The target was ferrous iron transport protein A: MREYITLAELPAGKRARIIGIHGGHRARLRLYSMGIREGIEIKKLSGLFHRGPSIIEVGNAQIAIGFGIARRILVEVLE

The starting nanobody, numbered sequentially along its chain, was: QVQLVESGGGVVQTGDSLMLSCTVSGHTSGITYAGWFRQTPRKQREFVAAIKRSGSTTIYGNSVKGRFTVSRDNAKNMVYLRMNSLKPEDTAVYFCAVLVPLGGTSDDDVERVYWGQGTQVTVSS

Backbone model:
């Protein structure tokens, strides 16, 4: 049995692989246009505050993902 | 698109105050939040304070609440952090940051983070 957590729940400093992106079509397309999709590896740099954006690193870019989207992105923690 | 330059860091003593400034340039009209993070070696970047573009809403990390004040001057594209009652634990590189949405204006949006180069604050005991 695989256990996944949401990007919103991922602790700062952890690396993870995106397993699923669940949410509205527009949000998914926006993430895809940035190379954020199932199978890629990300690192969580910070959550700004309770129920705030999640800041992640993807390649050389830092992206803030709003809580509404982040709570619907499933990840597998890598370390 | 957006460039940030911090200034005002330095060496101070426990109990001192210090004000950091951040000049924001480029396409600034889309900024939703501006704020400050800090980082020590071997630790993750820690949230310090943020202020919304509109209104006076401010948000502080627990370790600085009551001692630090974030503010901004939109006409000058400046973001400030006043740090009072400084402690050795406040020693860090302080980064200015802004969030710029790629589209939309809700929590269903993705935002690009722009960072400054950082300014060192060292608090001696």
């Amino acid at each position: 049995m695989r256990e996944y957590i949401t990007l919103a729940e991922l602790p700062a400093g952890k690396r993870a692989r995106i397993i699923g992106i669940h949410g509205g079509h527009r949000a998914r397309l926006r993430l895809y246009s940035m190379g954020i999709r199932e199978g890629i590896e990300i690192k969580k740099l910070s959550g700004l505050f309770h129920r705030g954006p999640s800041i992640i690193e993807v390649g050389n870019a830092q992206i803030a993902i709003g809580f509404g989207i982040a709570r619907r992105i499933l990840v597998e923690v890598l370390e | 698109q957006v460039q940030l330059v911090e200034s005002g860091g330095g060496v101070v003593q426990t109990g001192d105050s210090l004000m950091l400034s951040c000049t924001v340039s480029g396409h600034t009209s889309g900024i939703t939040y501006a704020g400050w993070f800090r980082q020590t070696p071997r630790k993750q970047r820690e949230f310090v304070a943020a202020i919304k573009r509109s209104g006076s809403t401010t948000i502080y990390g627990n370790s600085v609440k009551g001692r630090f004040t974030v503010s901004r001057d939109n006409a000058k594209n400046m973001v400030y952090l006043r740090m009072n009652s400084l402690k050795p634990e406040d020693t860090a590189v302080y980064f200015c940051a802004v969030l710029v949405p790629l589209g939309g204006t809700s929590d269903d949006d993705v935002e690009r983070v722009y960072w400054g180069q950082g300014t060192q604050v060292t608090v001696s005991s």

All structures and effects on binding here came from computational prediction, and none was measured.

## Mutant 1: Asp108Thr/Glu111Val

Both changes lay in the binder's CDR3. Asp108 only grazed target Ala27, Arg30, Gly68 and Ile69, while Glu111 shared a backbone hydrogen bond with target Ala64. For this variant, the predicted affinity declined, and the starting design was kept. The mutant could not be placed reliably on the target, so its contacts offered no explanation, and neither change could be blamed alone.

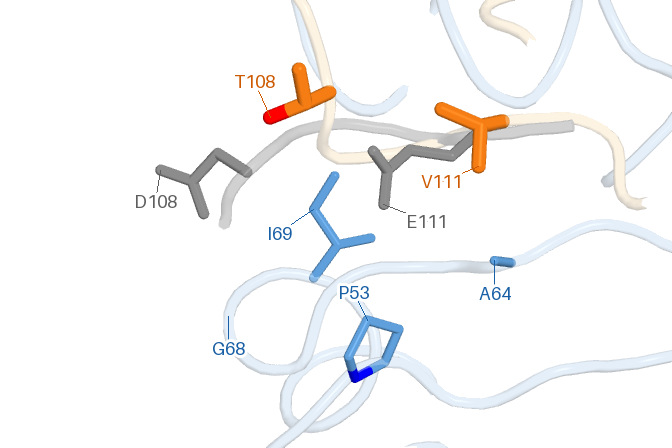
Asp108Thr/Glu111Val near target Pro53, Ala64, Gly68 and Ile69, with old side chains gray, new ones orange and target residues blue. The close-ups each come from a single predicted structure, whose polar contacts are dashed; a bond that most other predictions lack is treated as absent in the text.

## Mutant 2: Val113Gln

Binder Val113, in CDR3, rested against target strand residues Ile55, Gln62, Ile63 and Ala64, and shared a backbone hydrogen bond with Gln62. Given Val113Gln, modelled binding dropped sharply, and the change was discarded. No dependable pose emerged. A longer, polar glutamine probably suited this largely hydrophobic patch less well than valine, which also favors an extended backbone.

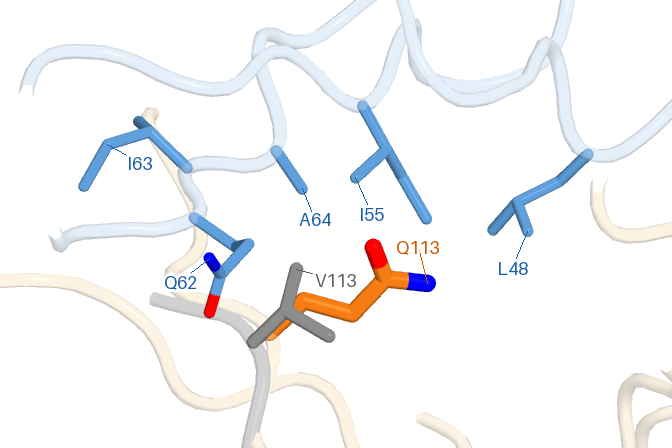
Val113Gln laid onto the earlier design's pose, near target Leu48, Ile55, Gln62, Ile63 and Ala64.

## Mutant 3: Leu102Ile

Binder Leu102, in CDR3, lay against Met34 on a target helix. The predicted effect of Leu102Ile on binding was favorable, and this became the best design so far. Ile102 still touched Met34, while binder Asp107 lost its backbone hydrogen bond to target Gly68. The contacts did not explain the gain, though isoleucine's branching near the backbone may have adjusted the loop's shape.

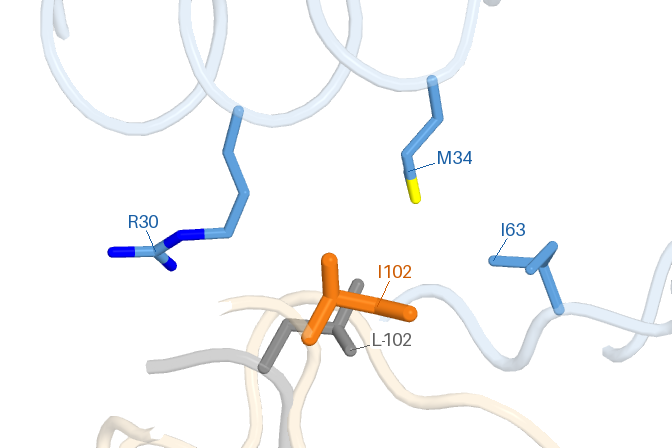
Leu102Ile near target Arg30, Met34 and Ile63.

## Mutant 4: Lys52Arg

Binder Lys52, in CDR2, had no consistent contact with the target. Lys52Arg made for an essentially unchanged binder in the prediction and was not kept. Arg52 also stayed clear of the target, so exchanging one positive side chain for another presumably mattered little here.

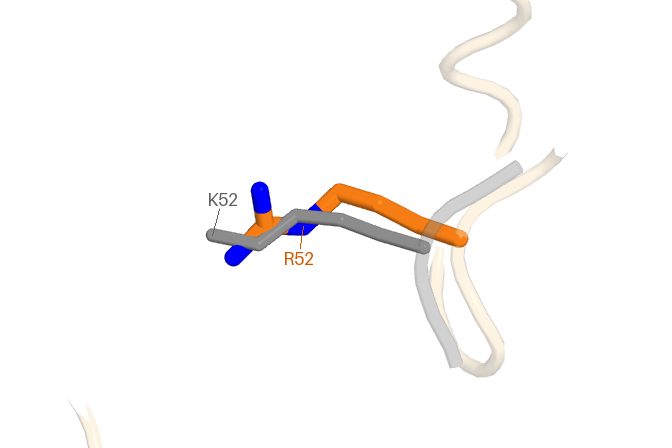
Lys52Arg, with no target residue close enough to be drawn.

## Mutant 5: Val110Ile

Binder Val110, in CDR3, nestled against target helix residues Arg30, Leu31 and Met34. The computed outcome of Val110Ile was no real change in binding, and valine stayed. Ile110 kept Leu31 and Met34 and reached Ile69, but gave up Arg30. The extra carbon seemed to shift the packing without improving it.

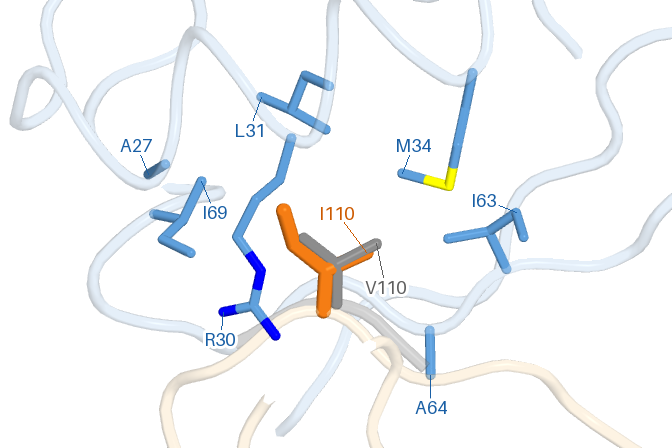
Val110Ile among target Ala27, Arg30, Leu31, Met34, Ile63, Ala64 and Ile69.

## Mutant 6: Asp108Ile

In the best design so far, binder Asp108 just brushed target Gly66. For the Asp108Ile variant, the predicted affinity held steady, and the change was set aside. Ile108 leaned on target Arg26, Ala27 and Arg30, but binder Asp109 lost its salt bridge to Arg30. The new packing and the lost charge pair may have cancelled out.

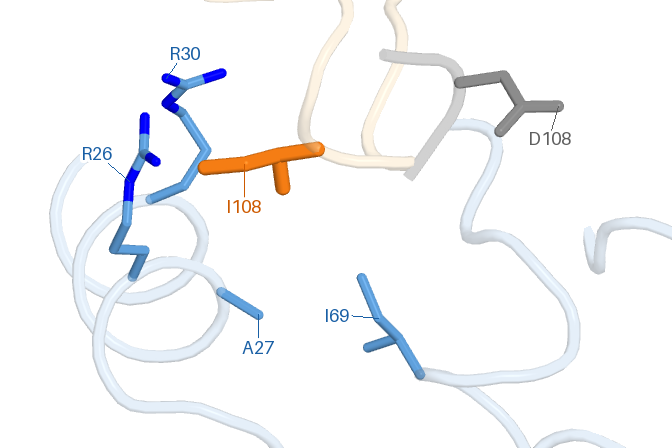
Asp108Ile, with the old binder laid onto the new pose, near target Arg26, Ala27, Arg30 and Ile69.

## Mutant 7: Leu99Gly

Binder Leu99, early in CDR3, touched target Ala64. Given Leu99Gly, modelled binding dropped, so leucine was retained. Gly99 made no lasting contact, and the pose moved. Binder Tyr33 and Ala50 picked up target Leu48, and binder Phe47 picked up target Ser46, but binder Phe37 lost Leu48, and binder Val113 lost target Ile55 and Ala64. Removing the side chain probably took away a hydrophobic support that helped seat the nanobody.

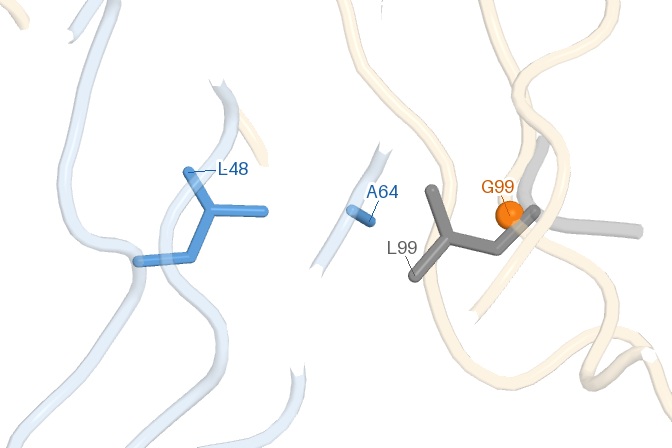
Leu99Gly near target Leu48 and Ala64.

## Mutant 8: Arg112Tyr

Binder Arg112, in CDR3, made only glancing contact with target Ala61, Gln62 and Ile63. The predicted effect of Arg112Tyr was unfavorable, and it was not adopted. Tyr112 settled against target Met34 and Ile63, so the contacts alone did not account for the loss. A rigid ring may have been awkward to accommodate here.

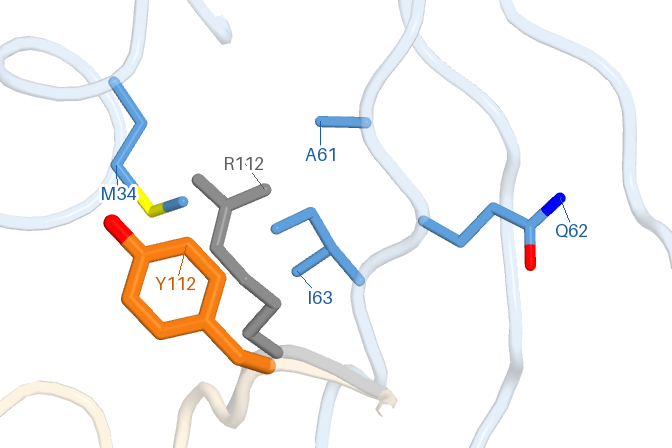
Arg112Tyr near target Met34, Ala61, Gln62 and Ile63.

## Mutant 9: Glu111Tyr

Binder Glu111 held target Ala64 through a backbone hydrogen bond alone. Glu111Tyr made for a better binder in the prediction and joined Leu102Ile in the best design so far. Tyr111 preserved that bond and added side-chain packing against Ala64. An aromatic ring probably covered this small nonpolar residue better than a charged carboxylate could.

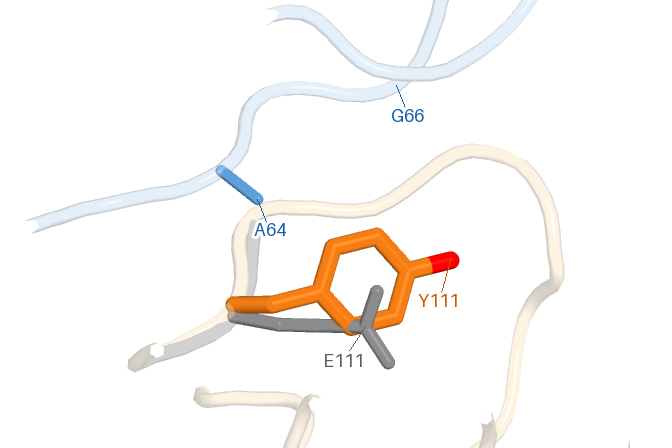
Glu111Tyr near target Ala64 and Gly66.

## Mutant 10: Tyr111Asp

Binder Tyr111 now engaged target Ala64 with both its backbone and its side chain. The computed outcome of Tyr111Asp was a loss of binding, and tyrosine remained. Asp111 kept the hydrogen bond but not the packing. Both acidic residues had thus fared worse than tyrosine, suggesting that the ring's nonpolar surface mattered.

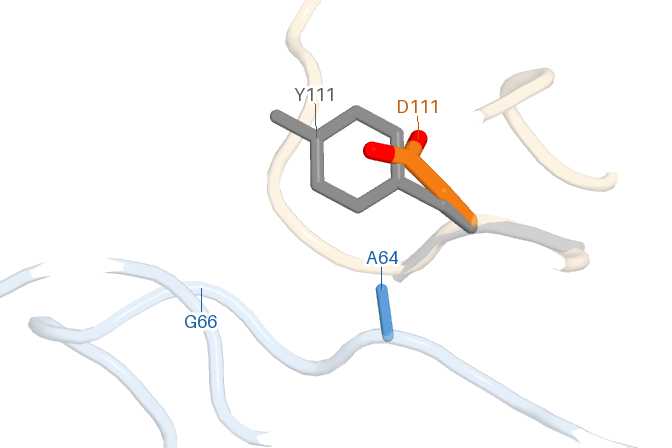
Tyr111Asp near target Ala64 and Gly66.

## Mutant 11: Arg112Val

In the best design so far, binder Arg112 lay against target Met34. For the Arg112Val variant, the predicted affinity held steady, and arginine was left in place. Val112 merely skimmed target Gln62. Arginine's charge and its Met34 contact therefore seemed dispensable, and a small side chain appeared easier to tolerate than the earlier tyrosine.

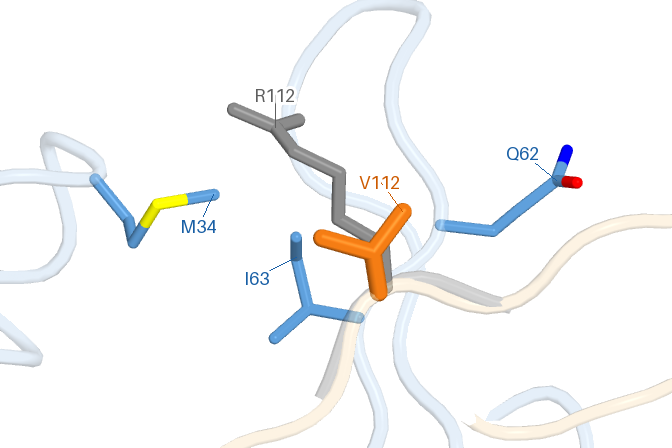
Arg112Val near target Met34, Gln62 and Ile63.

## Mutant 12: Gly103Leu

Binder Gly103, in CDR3, was in faint contact with target Arg30. Given Gly103Leu, modelled binding stayed level, and the change was not carried forward. Leu103 rested on Arg30, and binder framework residue Gln44 gained a contact with target Gly13. There was evidently room for a side chain, but covering Arg30 alone seemed to offer little.

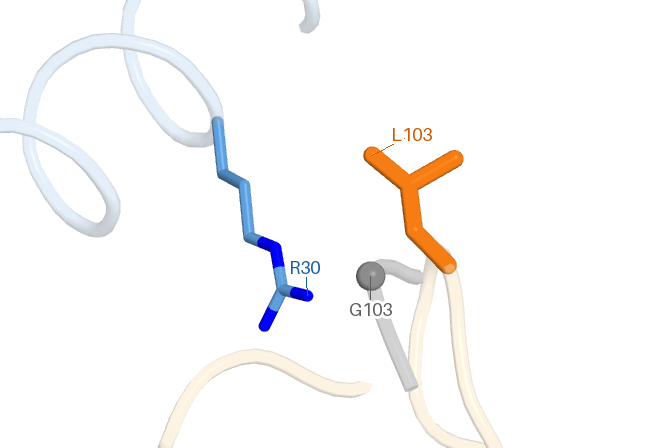
Gly103Leu beside target Arg30.

## Mutant 13: Asp108Phe

Binder Asp108 by now touched target Gly68 and was hydrogen-bonded to the backbone of Ile69. The predicted effect of Asp108Phe was negligible, so aspartate stayed. Phe108 found no stable partner, while binder Gln44 gained target Gly13 and binder Val110 gained target Met34. Either these gains offset the loss or aspartate's contacts contributed little.

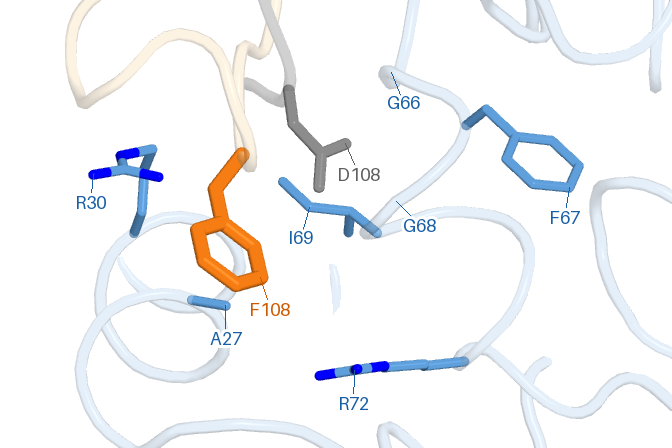
Asp108Phe near target Ala27, Arg30, Gly66, Phe67, Gly68, Ile69 and Arg72.

## Mutant 14: Gly103Trp

Binder Gly103 still did no more than graze target Arg30. Gly103Trp made for a better binder in the prediction and entered the best design so far. Trp103 spread across target Arg30, Leu31, Met34 and Ile69. Its neighbors adjusted: binder Ile102 lost Met34, and binder Val110 traded Leu31 for Met34. The broad indole ring probably helped by reaching hydrophobic helix surface that leucine had missed.

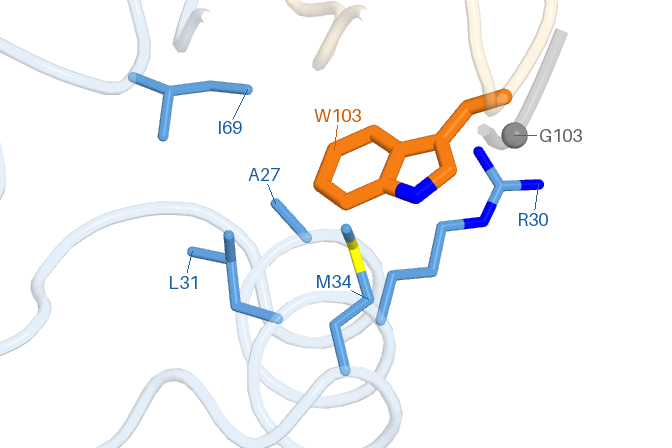
Gly103Trp near target Ala27, Arg30, Leu31, Met34 and Ile69.

## Mutant 15: Leu99Gly

With Tyr111 and Trp103 in place, binder Leu99 touched target Leu48, Pro53 and Ala64. The computed outcome of Leu99Gly on this background was a large loss of binding, and it was rejected. Gly99 contacted nothing consistently, and binder Tyr33 lost target Leu48 and Phe49. New contacts from binder Ile102 to target Met34 and from binder Trp115 to target Gln62 did not compensate. Leucine now bridged more of the target, which may explain the heavier penalty.

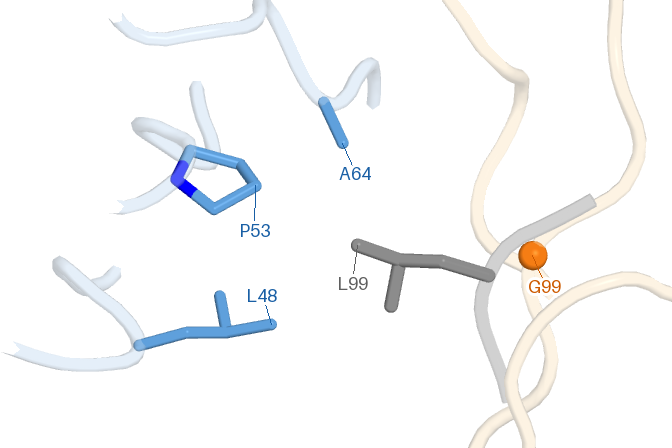
Leu99Gly near target Leu48, Pro53 and Ala64.

## Mutant 16: Lys52Arg/Val110Ile

Binder Lys52 remained away from the target, while binder Val110 lay against target Met34 and Ile63. For this variant, the predicted affinity improved, and both changes passed into the best design so far.

Arg52 made no regular contact, and Ile110 touched target Leu31, Met34 and Ile69. Binder Ile102 regained Met34, and binder Asp109 recovered its salt bridge to target Arg30. Meanwhile binder Trp103 gave up Leu31 and Ile69, and binder Asp108 lost its packing against Ile69. Each change had been neutral alone on an earlier background. Repacking around Trp103 was a plausible cause, but neither change could be credited separately.

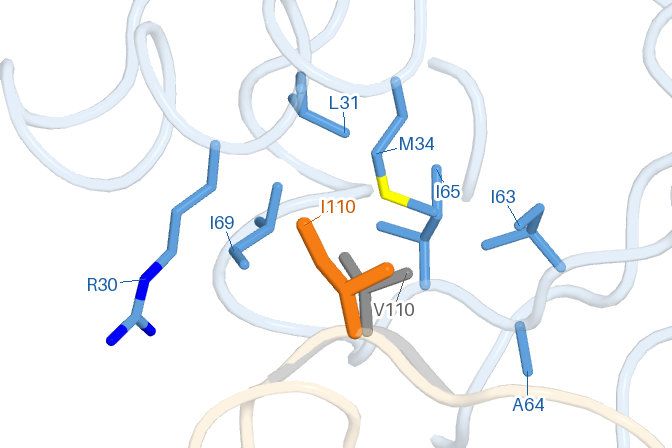
Val110Ile among target Arg30, Leu31, Met34, Ile63, Ala64, Ile65 and Ile69.

## Mutant 17: Tyr33Leu/Asp108Ala

Binder Tyr33, in CDR1, sat against target loop residues Leu48, Phe49 and Pro53. Binder Asp108 touched target Gly68 and was hydrogen-bonded to its backbone. Given both changes, modelled binding dropped, and neither was kept. Leu33 only brushed Leu48 and Phe49, Ala108 lost touch with the target, and the salt bridge from binder Asp109 to target Arg30 disappeared. Since position 108 had tolerated other replacements, the missing ring was the likelier cause, though the two effects were not separated.

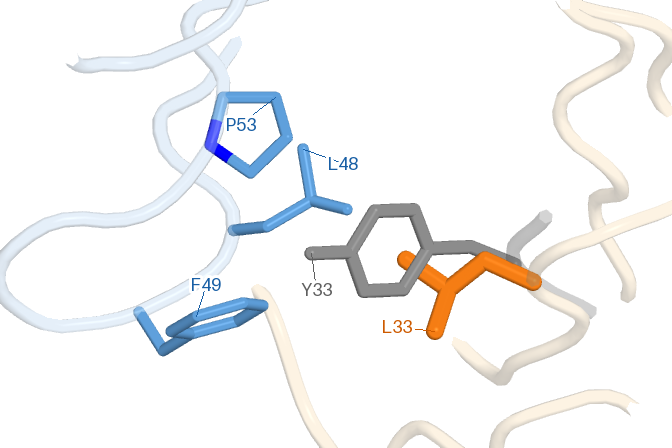
Tyr33Leu near target Leu48, Phe49 and Pro53.

## Mutant 18: Tyr33Arg

Binder Tyr33, with its contacts to target Leu48, Phe49 and Pro53, was changed alone. The predicted effect of Tyr33Arg was strongly unfavorable, and tyrosine was retained. Arg33 reached Phe49 and Pro53 but not Leu48, while binder Ala50 gained Phe49. A flexible, charged side chain was probably a poor substitute for a flat ring against this hydrophobic loop.

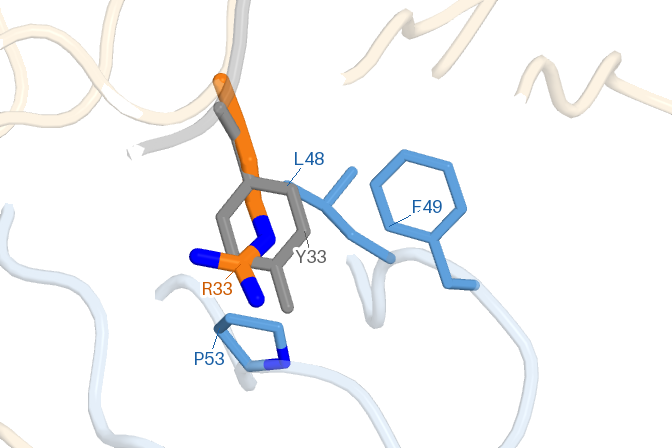
Tyr33Arg near target Leu48, Phe49 and Pro53.

## The final design and the target's preferences

The best design overall was mutant 16, carrying Lys52Arg/Leu102Ile/Gly103Trp/Val110Ile/Glu111Tyr. It was predicted to bind far better than the start, with a confidently modelled interface.

Its sequence was: QVQLVESGGGVVQTGDSLMLSCTVSGHTSGITYAGWFRQTPRKQREFVAAIRRSGSTTIYGNSVKGRFTVSRDNAKNMVYLRMNSLKPEDTAVYFCAVLVPIWGTSDDDIYRVYWGQGTQVTVSS

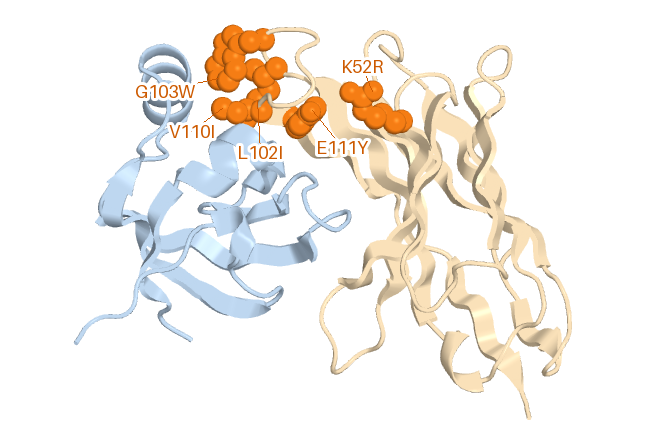
The whole final complex, with the target pale blue, the binder pale orange and the side chains that differ from the start as orange spheres.

The predictions favored hydrophobic coverage of the target's loop and strands. Leu48, Phe49 and Pro53 suited an aromatic ring at binder position 33, supported by Leu99, which also reached target Ala64. Tyrosine at binder position 111 covered target Pro53 and Ala64 while keeping its backbone hydrogen bond, and compact, nonpolar Val113 fitted target Ile55, Ile63 and Ala64. Binder Phe37, Phe47, Ile59 and Trp115 completed this surface but were never varied.

On the target's helices, around Arg30, Leu31, Met34 and Ile69, the predictions favored a large ring at binder position 103 and isoleucine at 102. Isoleucine at 110 was favored only together with Arg52, on the later background. Binder Asp109, also never varied, supplied a salt bridge to target Arg30 and a backbone hydrogen bond to Gly66.

The predictions argued against glycine at binder position 99, arginine at 33, glutamine at 113, an acid at 111 and tyrosine at 112. Hydrophobic bulk at 108 brought no computed benefit, so added size seemed most useful where it met the target's own nonpolar surface, as at 103 and 111.